Researcher: The target is the SbtR-like C-terminal domain-containing transcriptional regulator from Actinomycetes: MEAYARATAQALADPDPWIGFAGYIEKLCAMQAADRGFADILTVSFPCAEAMETRRTEAFHGFLELIGRANDSGHLREDFTSRDLVLLLMANAGVLSATGDAAPDTSRRLVAWMVQSFQAPTRGPLPDPPDDAALYEAMRRASHSVNSSETGKRH

The starting design is a 91-residue minibinder: GHRERARRAQAEFRRLRAARRRGELSVGEMAGYRLQFLFYLIRLQAEAGNLDAFRRHLPVLLLVIFIEPSEDTADPADNLFESLFDGVINN

This is the structural model for those sequences.
Amino acid sequence: MEAYARATAQALADPDPWIGFAGYIEKLCAMQAADRGFADILTVSFPCAEAMETRRTEAFHGFLELIGRANDSGHLREDFTSRDLVLLLMANAGVLSATGDAAPDTSRRLVAWMVQSFQAPTRGPLPDPPDDAALYEAMRRASHSVNSSETGKRH
Amino acid sequence: GHRERARRAQAEFRRLRAARRRGELSVGEMAGYRLQFLFYLIRLQAEAGNLDAFRRHLPVLLLVIFIEPSEDTADPADNLFESLFDGVINN
Repeated sequence: MEAYARATAQALADPDPWIGFAGYIEKLCAMQAADRGFADILTVSFPCAEAMETRRTEAFHGFLELIGRANDSGHLREDFTSRDLVLLLMANAGVLSATGDAAPDTSRRLVAWMVQSFQAPTRGPLPDPPDDAALYEAMRRASHSVNSSETGKRH
Repeated sequence: GHRERARRAQAEFRRLRAARRRGELSVGEMAGYRLQFLFYLIRLQAEAGNLDAFRRHLPVLLLVIFIEPSEDTADPADNLFESLFDGVINN
């Protein structure tokens, strides 16, 4: 949680709201690619559940603030939601898995393409986002499928 | 090893789900426990050297952060967590 709080604070400190927003997304995707967000987890003691929920709420509201500032600047598409970051990270996980060490720059190219697609003005609306329960079920199925693939070759 | 630690964590998670269903935990307390278990599972995967599963956990973390916990005692996040535990235990 501390790594996300630092990334949020750095992004909110940027005087350009678009650069702050885009930099936050790029930072999270880079942490995913390098496994660096997990290094922070490995070294930190676990605070109590109430403290963890407080930190979750702060991270959530911090990202909503980044979205709001980028929208108010006119640079971020109006139909972007916090769930779109989740979708990007799901896609980036797939690219990272498929390319491994052979094409390490592929993830950065995907992220750059997606960040550019978040800019306003747009060429049209996006389809409606999925509901929260559907996202959880998709992640549940994806998690199960990965585990089955990892074990299936041993049978 | 990490499989045994994952089993112990799953048992504790199930105990907390039961406490939530009995009204002994608030929505916020249960949400905080989900985050603790997620970070613990991420640590176990890192220690096991499972980089692909490790990289896939970040979207799960952001789902848990960016989707408000359900007021219902049967939060759909809990089914995802059962699947995450099963993946570590059964691999």

What does the site look like?

Modeller: Every structure and effect described here is computed rather than measured. The site is mostly helical. Binder helix 2 lies against target I41, M52 and the loop from V44 to C48. Helix 3 lays nonpolar side chains along target Y4, F60, L85, L89 and M139, while helix 4 covers target Y136 and R140. Salt bridges join binder R55 to target D35, and binder E68 to target R56.

Researcher: Call the best design so far the reference, beginning with this one. Does the F54Y variant retain less affinity?

Modeller: No, it is predicted to hold more, and it becomes the reference. In helix 3, either ring rests against target D35 and F38. Elsewhere, binder T73 gains contact with target D132 and Y136, while binder I42 loses target F38. Tyrosine's hydroxyl may suit this partly polar patch, though the local contacts don't establish that.

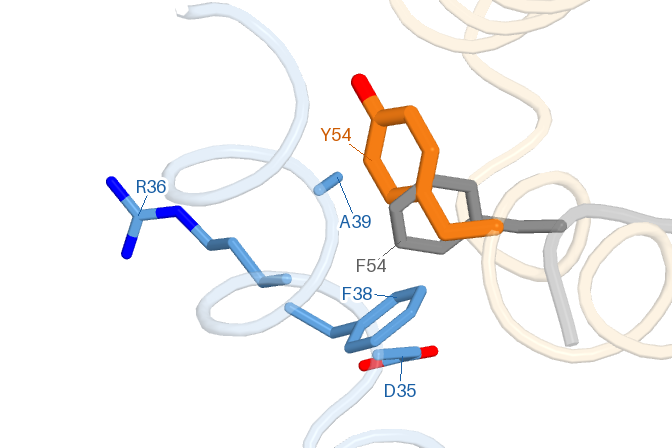
F54Y, with the old side chain in gray, the new one in orange, and target D35, R36, F38 and A39 in blue. These views use one predicted model apiece and draw its polar contacts as dashes; the discussion ignores those that don't recur across predictions.

Researcher: What is the expected effect of L84S?

Modeller: It is expected to diminish binding greatly. The leucine in helix 4 only grazes target S143, and serine makes no lasting contact. Binder T73 and P76 both lose target Y136, so the leucine may help hold its helix in position.

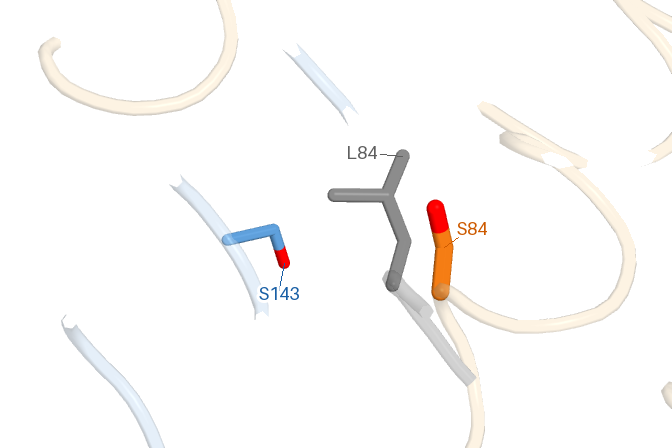
L84S beside target S143.

Researcher: Does F66L make the binder stickier?

Modeller: No, it is modelled as about equally sticky, so F66 stays. At the end of helix 3, leucine keeps target F60, F63 and S82 but loses L85, and its backbone hydrogen bond moves from target S82 to R83. A smaller hydrophobic residue seems adequate in this reference.

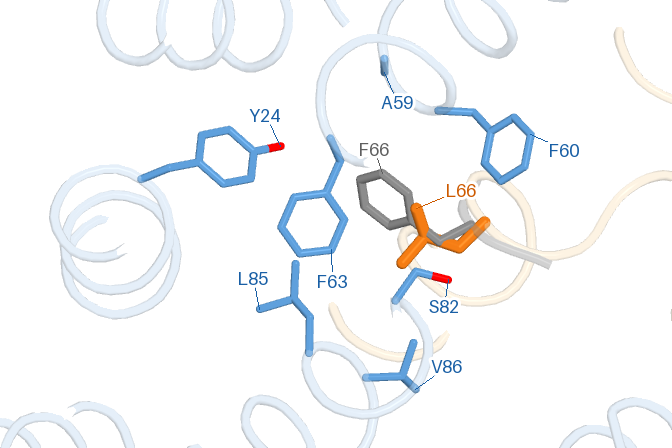
F66L among target Y24, F60, F63, S82 and L85.

Researcher: Does the A31R variant retain less affinity than the reference?

Modeller: Yes, it is predicted to retain less. The alanine in helix 2 hardly reaches target E53. Arginine forms a salt bridge with it, but also lies against the positive target R56, which loses contact with binder P69. That repulsion may outweigh the new pairing.

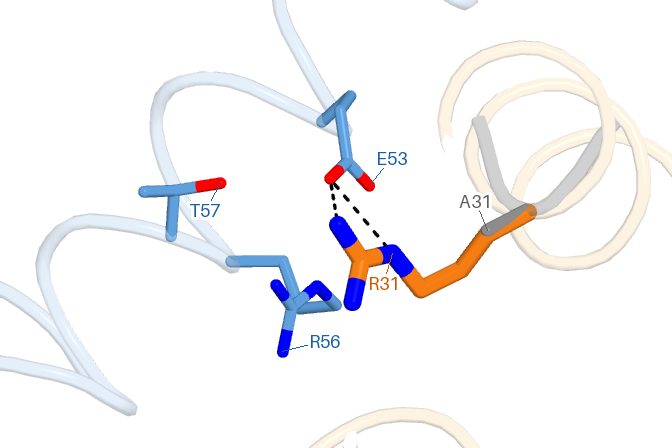
A31R near target E53, R56 and T57.

Researcher: How should P59S affect binding?

Modeller: It is expected to have essentially no effect, and is not kept. The proline in helix 3 contacts target L89, M90 and M139, whereas serine just brushes Q32 and A93. Neighbours rearrange, perhaps compensating: binder L62 picks up target Q32, and binder L63 picks up target L89.

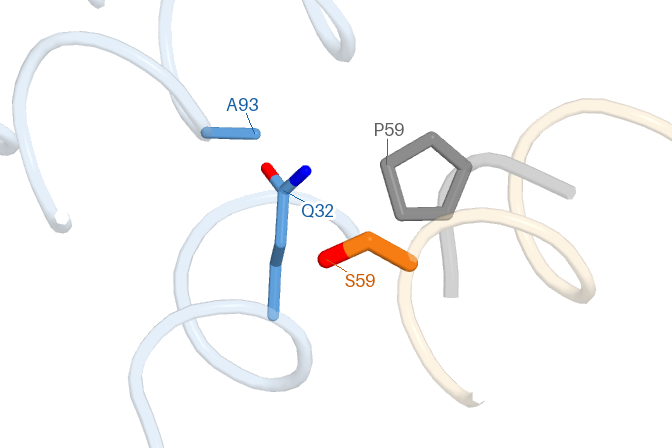
P59S near target Q32 and A93, with the old binder laid onto the new pose.

Researcher: Is the binder stickier with A77Y?

Modeller: No, it is predicted to be far less sticky. Both residues meet target Y136 from helix 4, but with tyrosine, binder L80 loses Y136 and binder S83 loses its backbone hydrogen bond to target N147. The large ring probably wedges apart closely fitted helices.

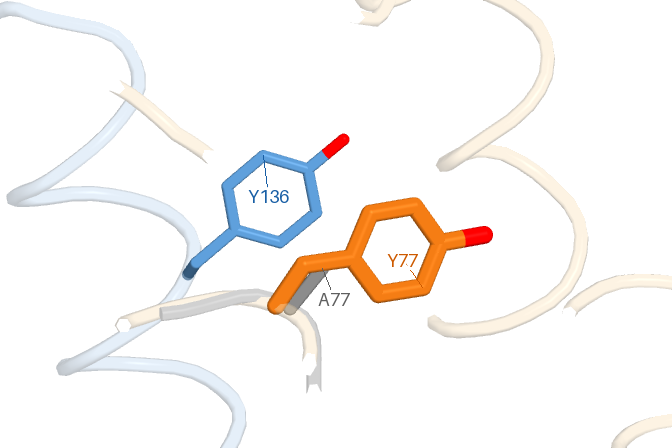
A77Y beside target Y136.

Researcher: Does N91D leave the binder with less affinity?

Modeller: Yes, its computed affinity is lower. The terminal asparagine lightly touches target N147, E150 and T151, while aspartate has no stable partner. Extra negative charge near target E150 is a plausible cause.

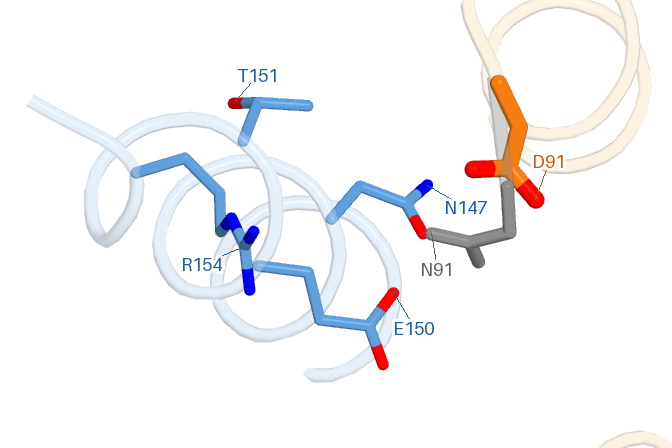
N91D with target N147, E150, T151 and R154.

Researcher: What effect is expected from G32I?

Modeller: Binding is expected to fall sharply. The glycine in helix 2 sits just within reach of target A49, M52 and E53. Isoleucine presses against A49 and E53, but binder Y33 loses A49, and binder Q36 loses its hydrogen bond to the backbone of target P47. The added bulk seems to hold the helix off that loop.

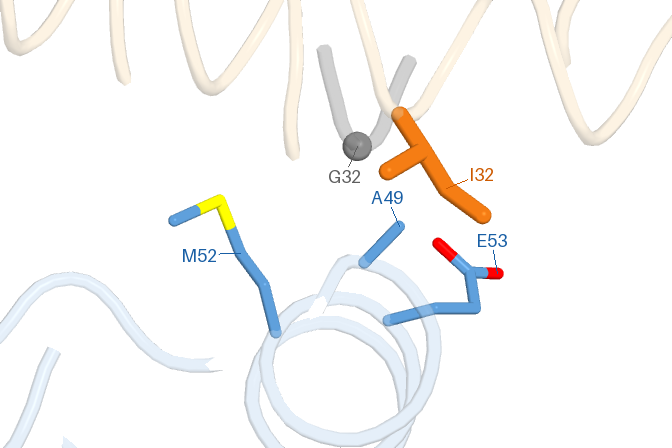
G32I facing target A49, M52 and E53.

Researcher: Does G87N make it stickier?

Modeller: No, less sticky in the prediction. Asparagine in helix 4 rests on target N147, which glycine only skims. However, binder S83 loses its hydrogen bond to N147, and binder T73 loses target D132 and Y136. The new contact may come at the expense of the helix's overall fit.

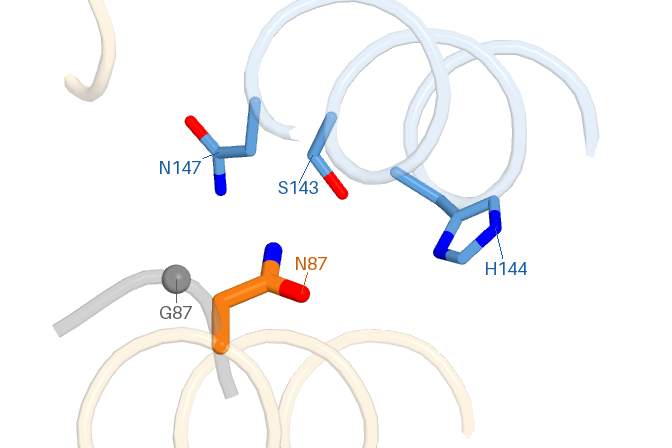
G87N alongside target S143, H144 and N147.

Researcher: Does the P59N variant hold less affinity than the reference?

Modeller: No, it is predicted to hold more, and P59N joins F54Y in the reference. Like serine, asparagine gives up proline's nonpolar contacts and lies at the fringe of target Q32 and A93. Binder L62 again gains target Q32, and binder Y40 now meets target F46. Since serine makes no difference, removing proline seems insufficient. The longer amide may suit Q32 better, though these contacts don't settle it.

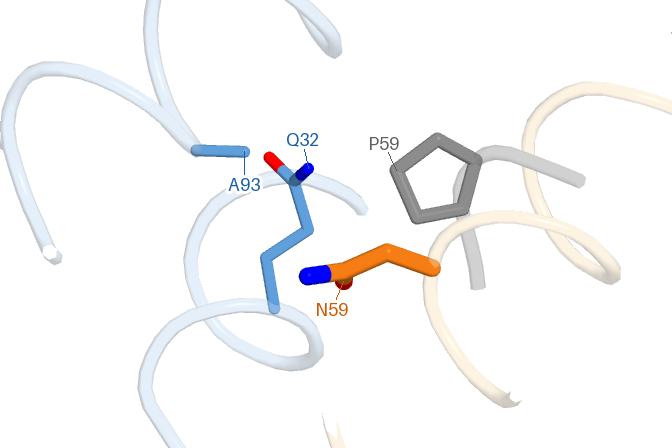
P59N near target Q32 and A93, with the old binder laid onto the new pose.

Researcher: What should G28R do to binding?

Modeller: No real effect is expected, so glycine stays. From helix 2, glycine scarcely reaches target E53, whereas arginine forms a salt bridge with it and a hydrogen bond to target T57. The cost of ordering and desolvating a long side chain may cancel those gains.

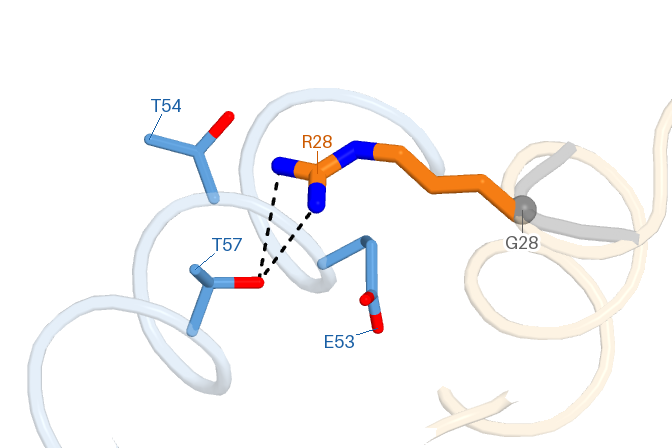
G28R with target E53, T54 and T57.

Researcher: Is the R55A variant any stickier?

Modeller: No, it is modelled as about equally sticky, and is not carried forward. Helix 3 loses its salt bridge to target D35, and alanine finds no replacement partner. Binder N59 gains a hydrogen bond to target Q32, so either that compensates or the bridge contributes little.

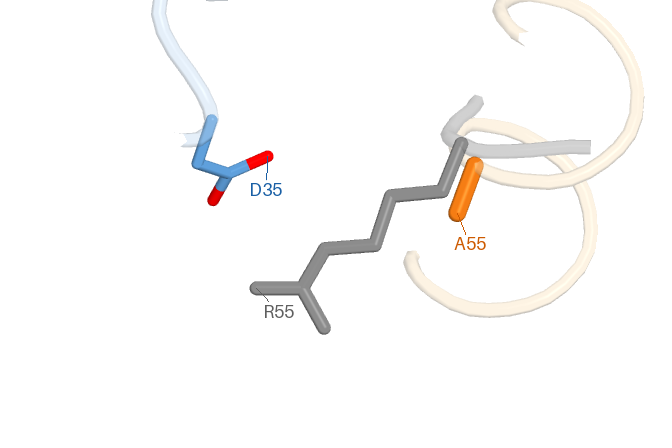
R55A beside target D35.

Researcher: Does the binder retain less affinity with R56D?

Modeller: Yes, less is predicted. The binder's R56, in helix 3, leans on target V146, which aspartate hardly reaches. Binder T73 also loses target D132, A133 and Y136. Both the shorter reach and a negative charge near target E150 could contribute.

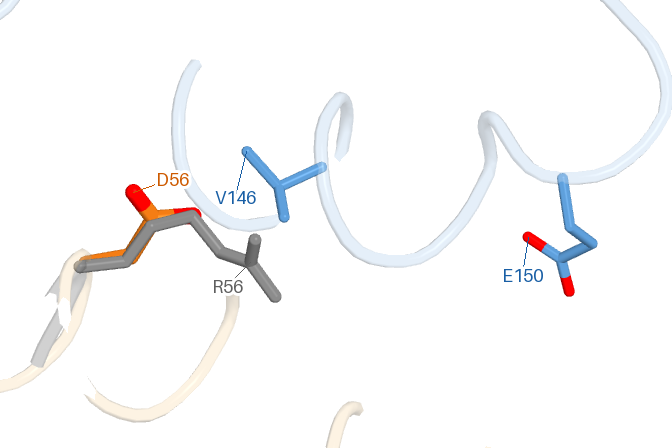
Binder R56D near target V146 and E150.

Researcher: And the expected effect of R56V?

Modeller: It is expected to diminish binding too. Valine keeps target V146 and adds S143, although binder Y40 loses target F46. Touching V146 therefore seems insufficient. Both changes remove a positive charge near target E150, which may be the shared cause.

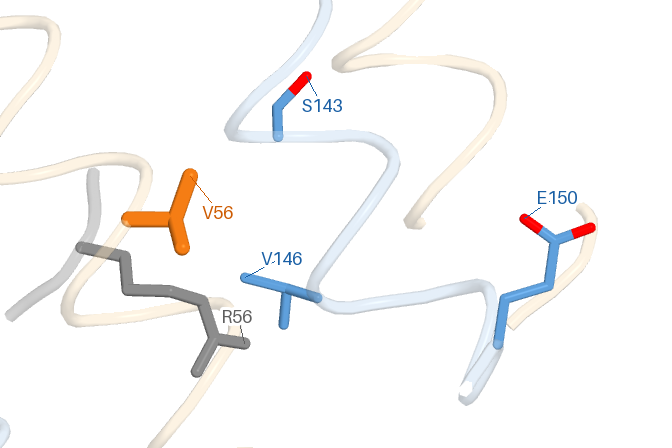
Binder R56V with target S143, V146 and E150.

Researcher: Does F66L make the binder stickier now that the reference carries N59?

Modeller: No, here it is predicted to be less sticky. In this reference, phenylalanine reaches target Y24 and L28 as well as F60, F63 and L85, while leucine meets only L85 and V86. The ring appears more deeply seated now, which could explain why a previously neutral change carries a cost.

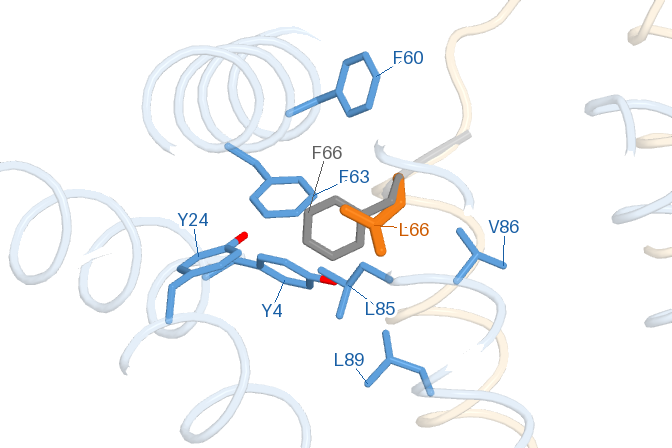
F66L among target Y24, F60, F63, L85 and V86.

Researcher: Does the V64L variant retain less affinity?

Modeller: No, it is computed to hold more, and becomes the reference. Valine in helix 3 only grazes target R56 and Y136, whereas leucine settles against Y136 as binder L80 leaves it. Binder L51 also gains target F38. Leucine's longer reach and greater preference for helices may both help.

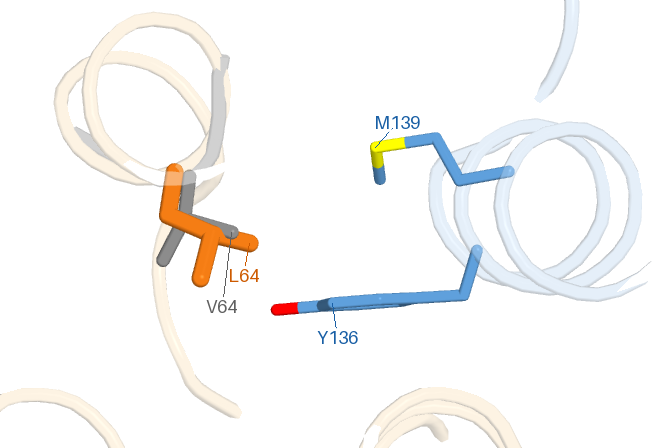
V64L near target Y136 and M139.

Researcher: What is N79D expected to do?

Modeller: It is expected to weaken binding. In helix 4, both residues merely brush target R140, so the new charge yields no salt bridge. Binder T73 loses target D132 and A133, but the contacts at position 79 itself don't explain the result.

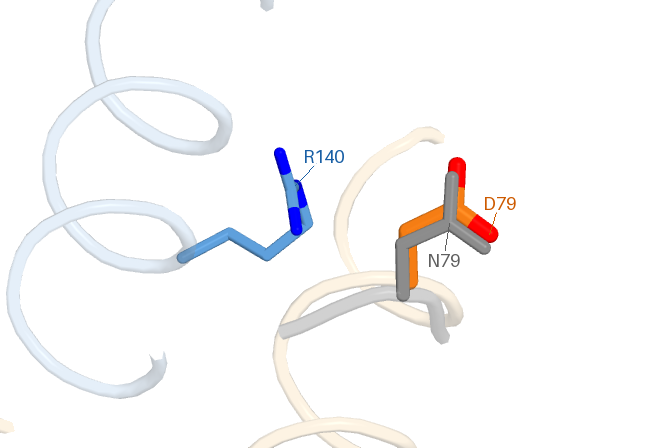
N79D beside target R140.

Researcher: Does A77M make the binder stickier?

Modeller: No, the prediction is far less sticky. Methionine touches target Y136 as alanine does, while binder F66 loses target F60 and binder I67 loses target L135. A flexible side chain fares much like tyrosine, suggesting that size is the problem.

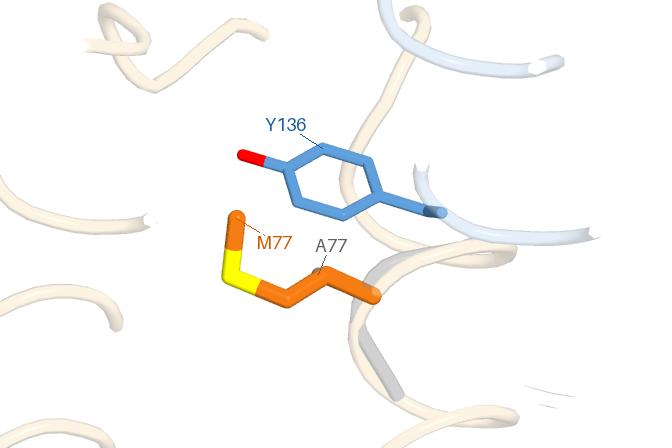
A77M beside target Y136.

Researcher: Which design comes out best overall?

Modeller: The variant carrying F54Y, P59N and V64L, which is predicted to bind far better than the start and has a confidently modelled interface: GHRERARRAQAEFRRLRAARRRGELSVGEMAGYRLQFLFYLIRLQAEAGNLDAYRRHLNVLLLLIFIEPSEDTADPADNLFESLFDGVINN

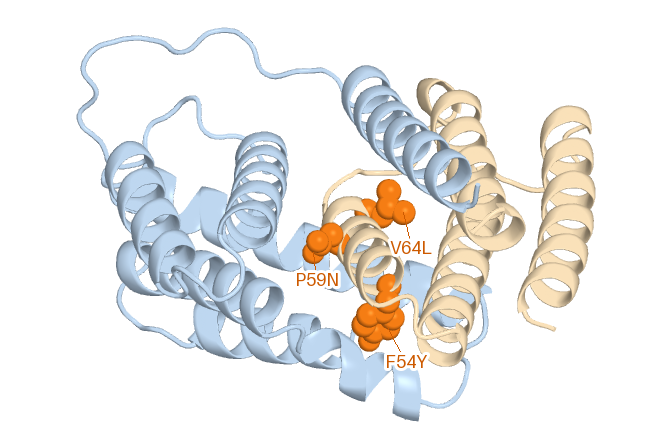
The whole final complex, with the target in pale blue, the binder in pale orange, and the side chains that differ from the start as orange spheres.

Researcher: What does this target want from a binder?

Modeller: The predictions favor a hydrophobic face on helix 3. Binder L62 and L63 cover target L89, aromatic F66 sits among target Y24, L28, F60 and F63, and a leucine at 64 reaches target Y136. Polar groups suit the border of that face: in the final model, binder Y54 hydrogen bonds to the backbone of target F38, binder N59 bonds to target Q32, and binder R56 pairs with target E150. On helix 2, F39 lies against the target loop around F46, while binder Q36 and R43 bond to its backbone.

They also favor small residues where the helices approach the target, namely binder G32, A77 and G87, and keeping leucine at 84 despite its slight contact. They argue against bulk at 32 or 77 especially, against aspartate at 56, 79 or 91, and against arginine at 31, beside the target's own R56.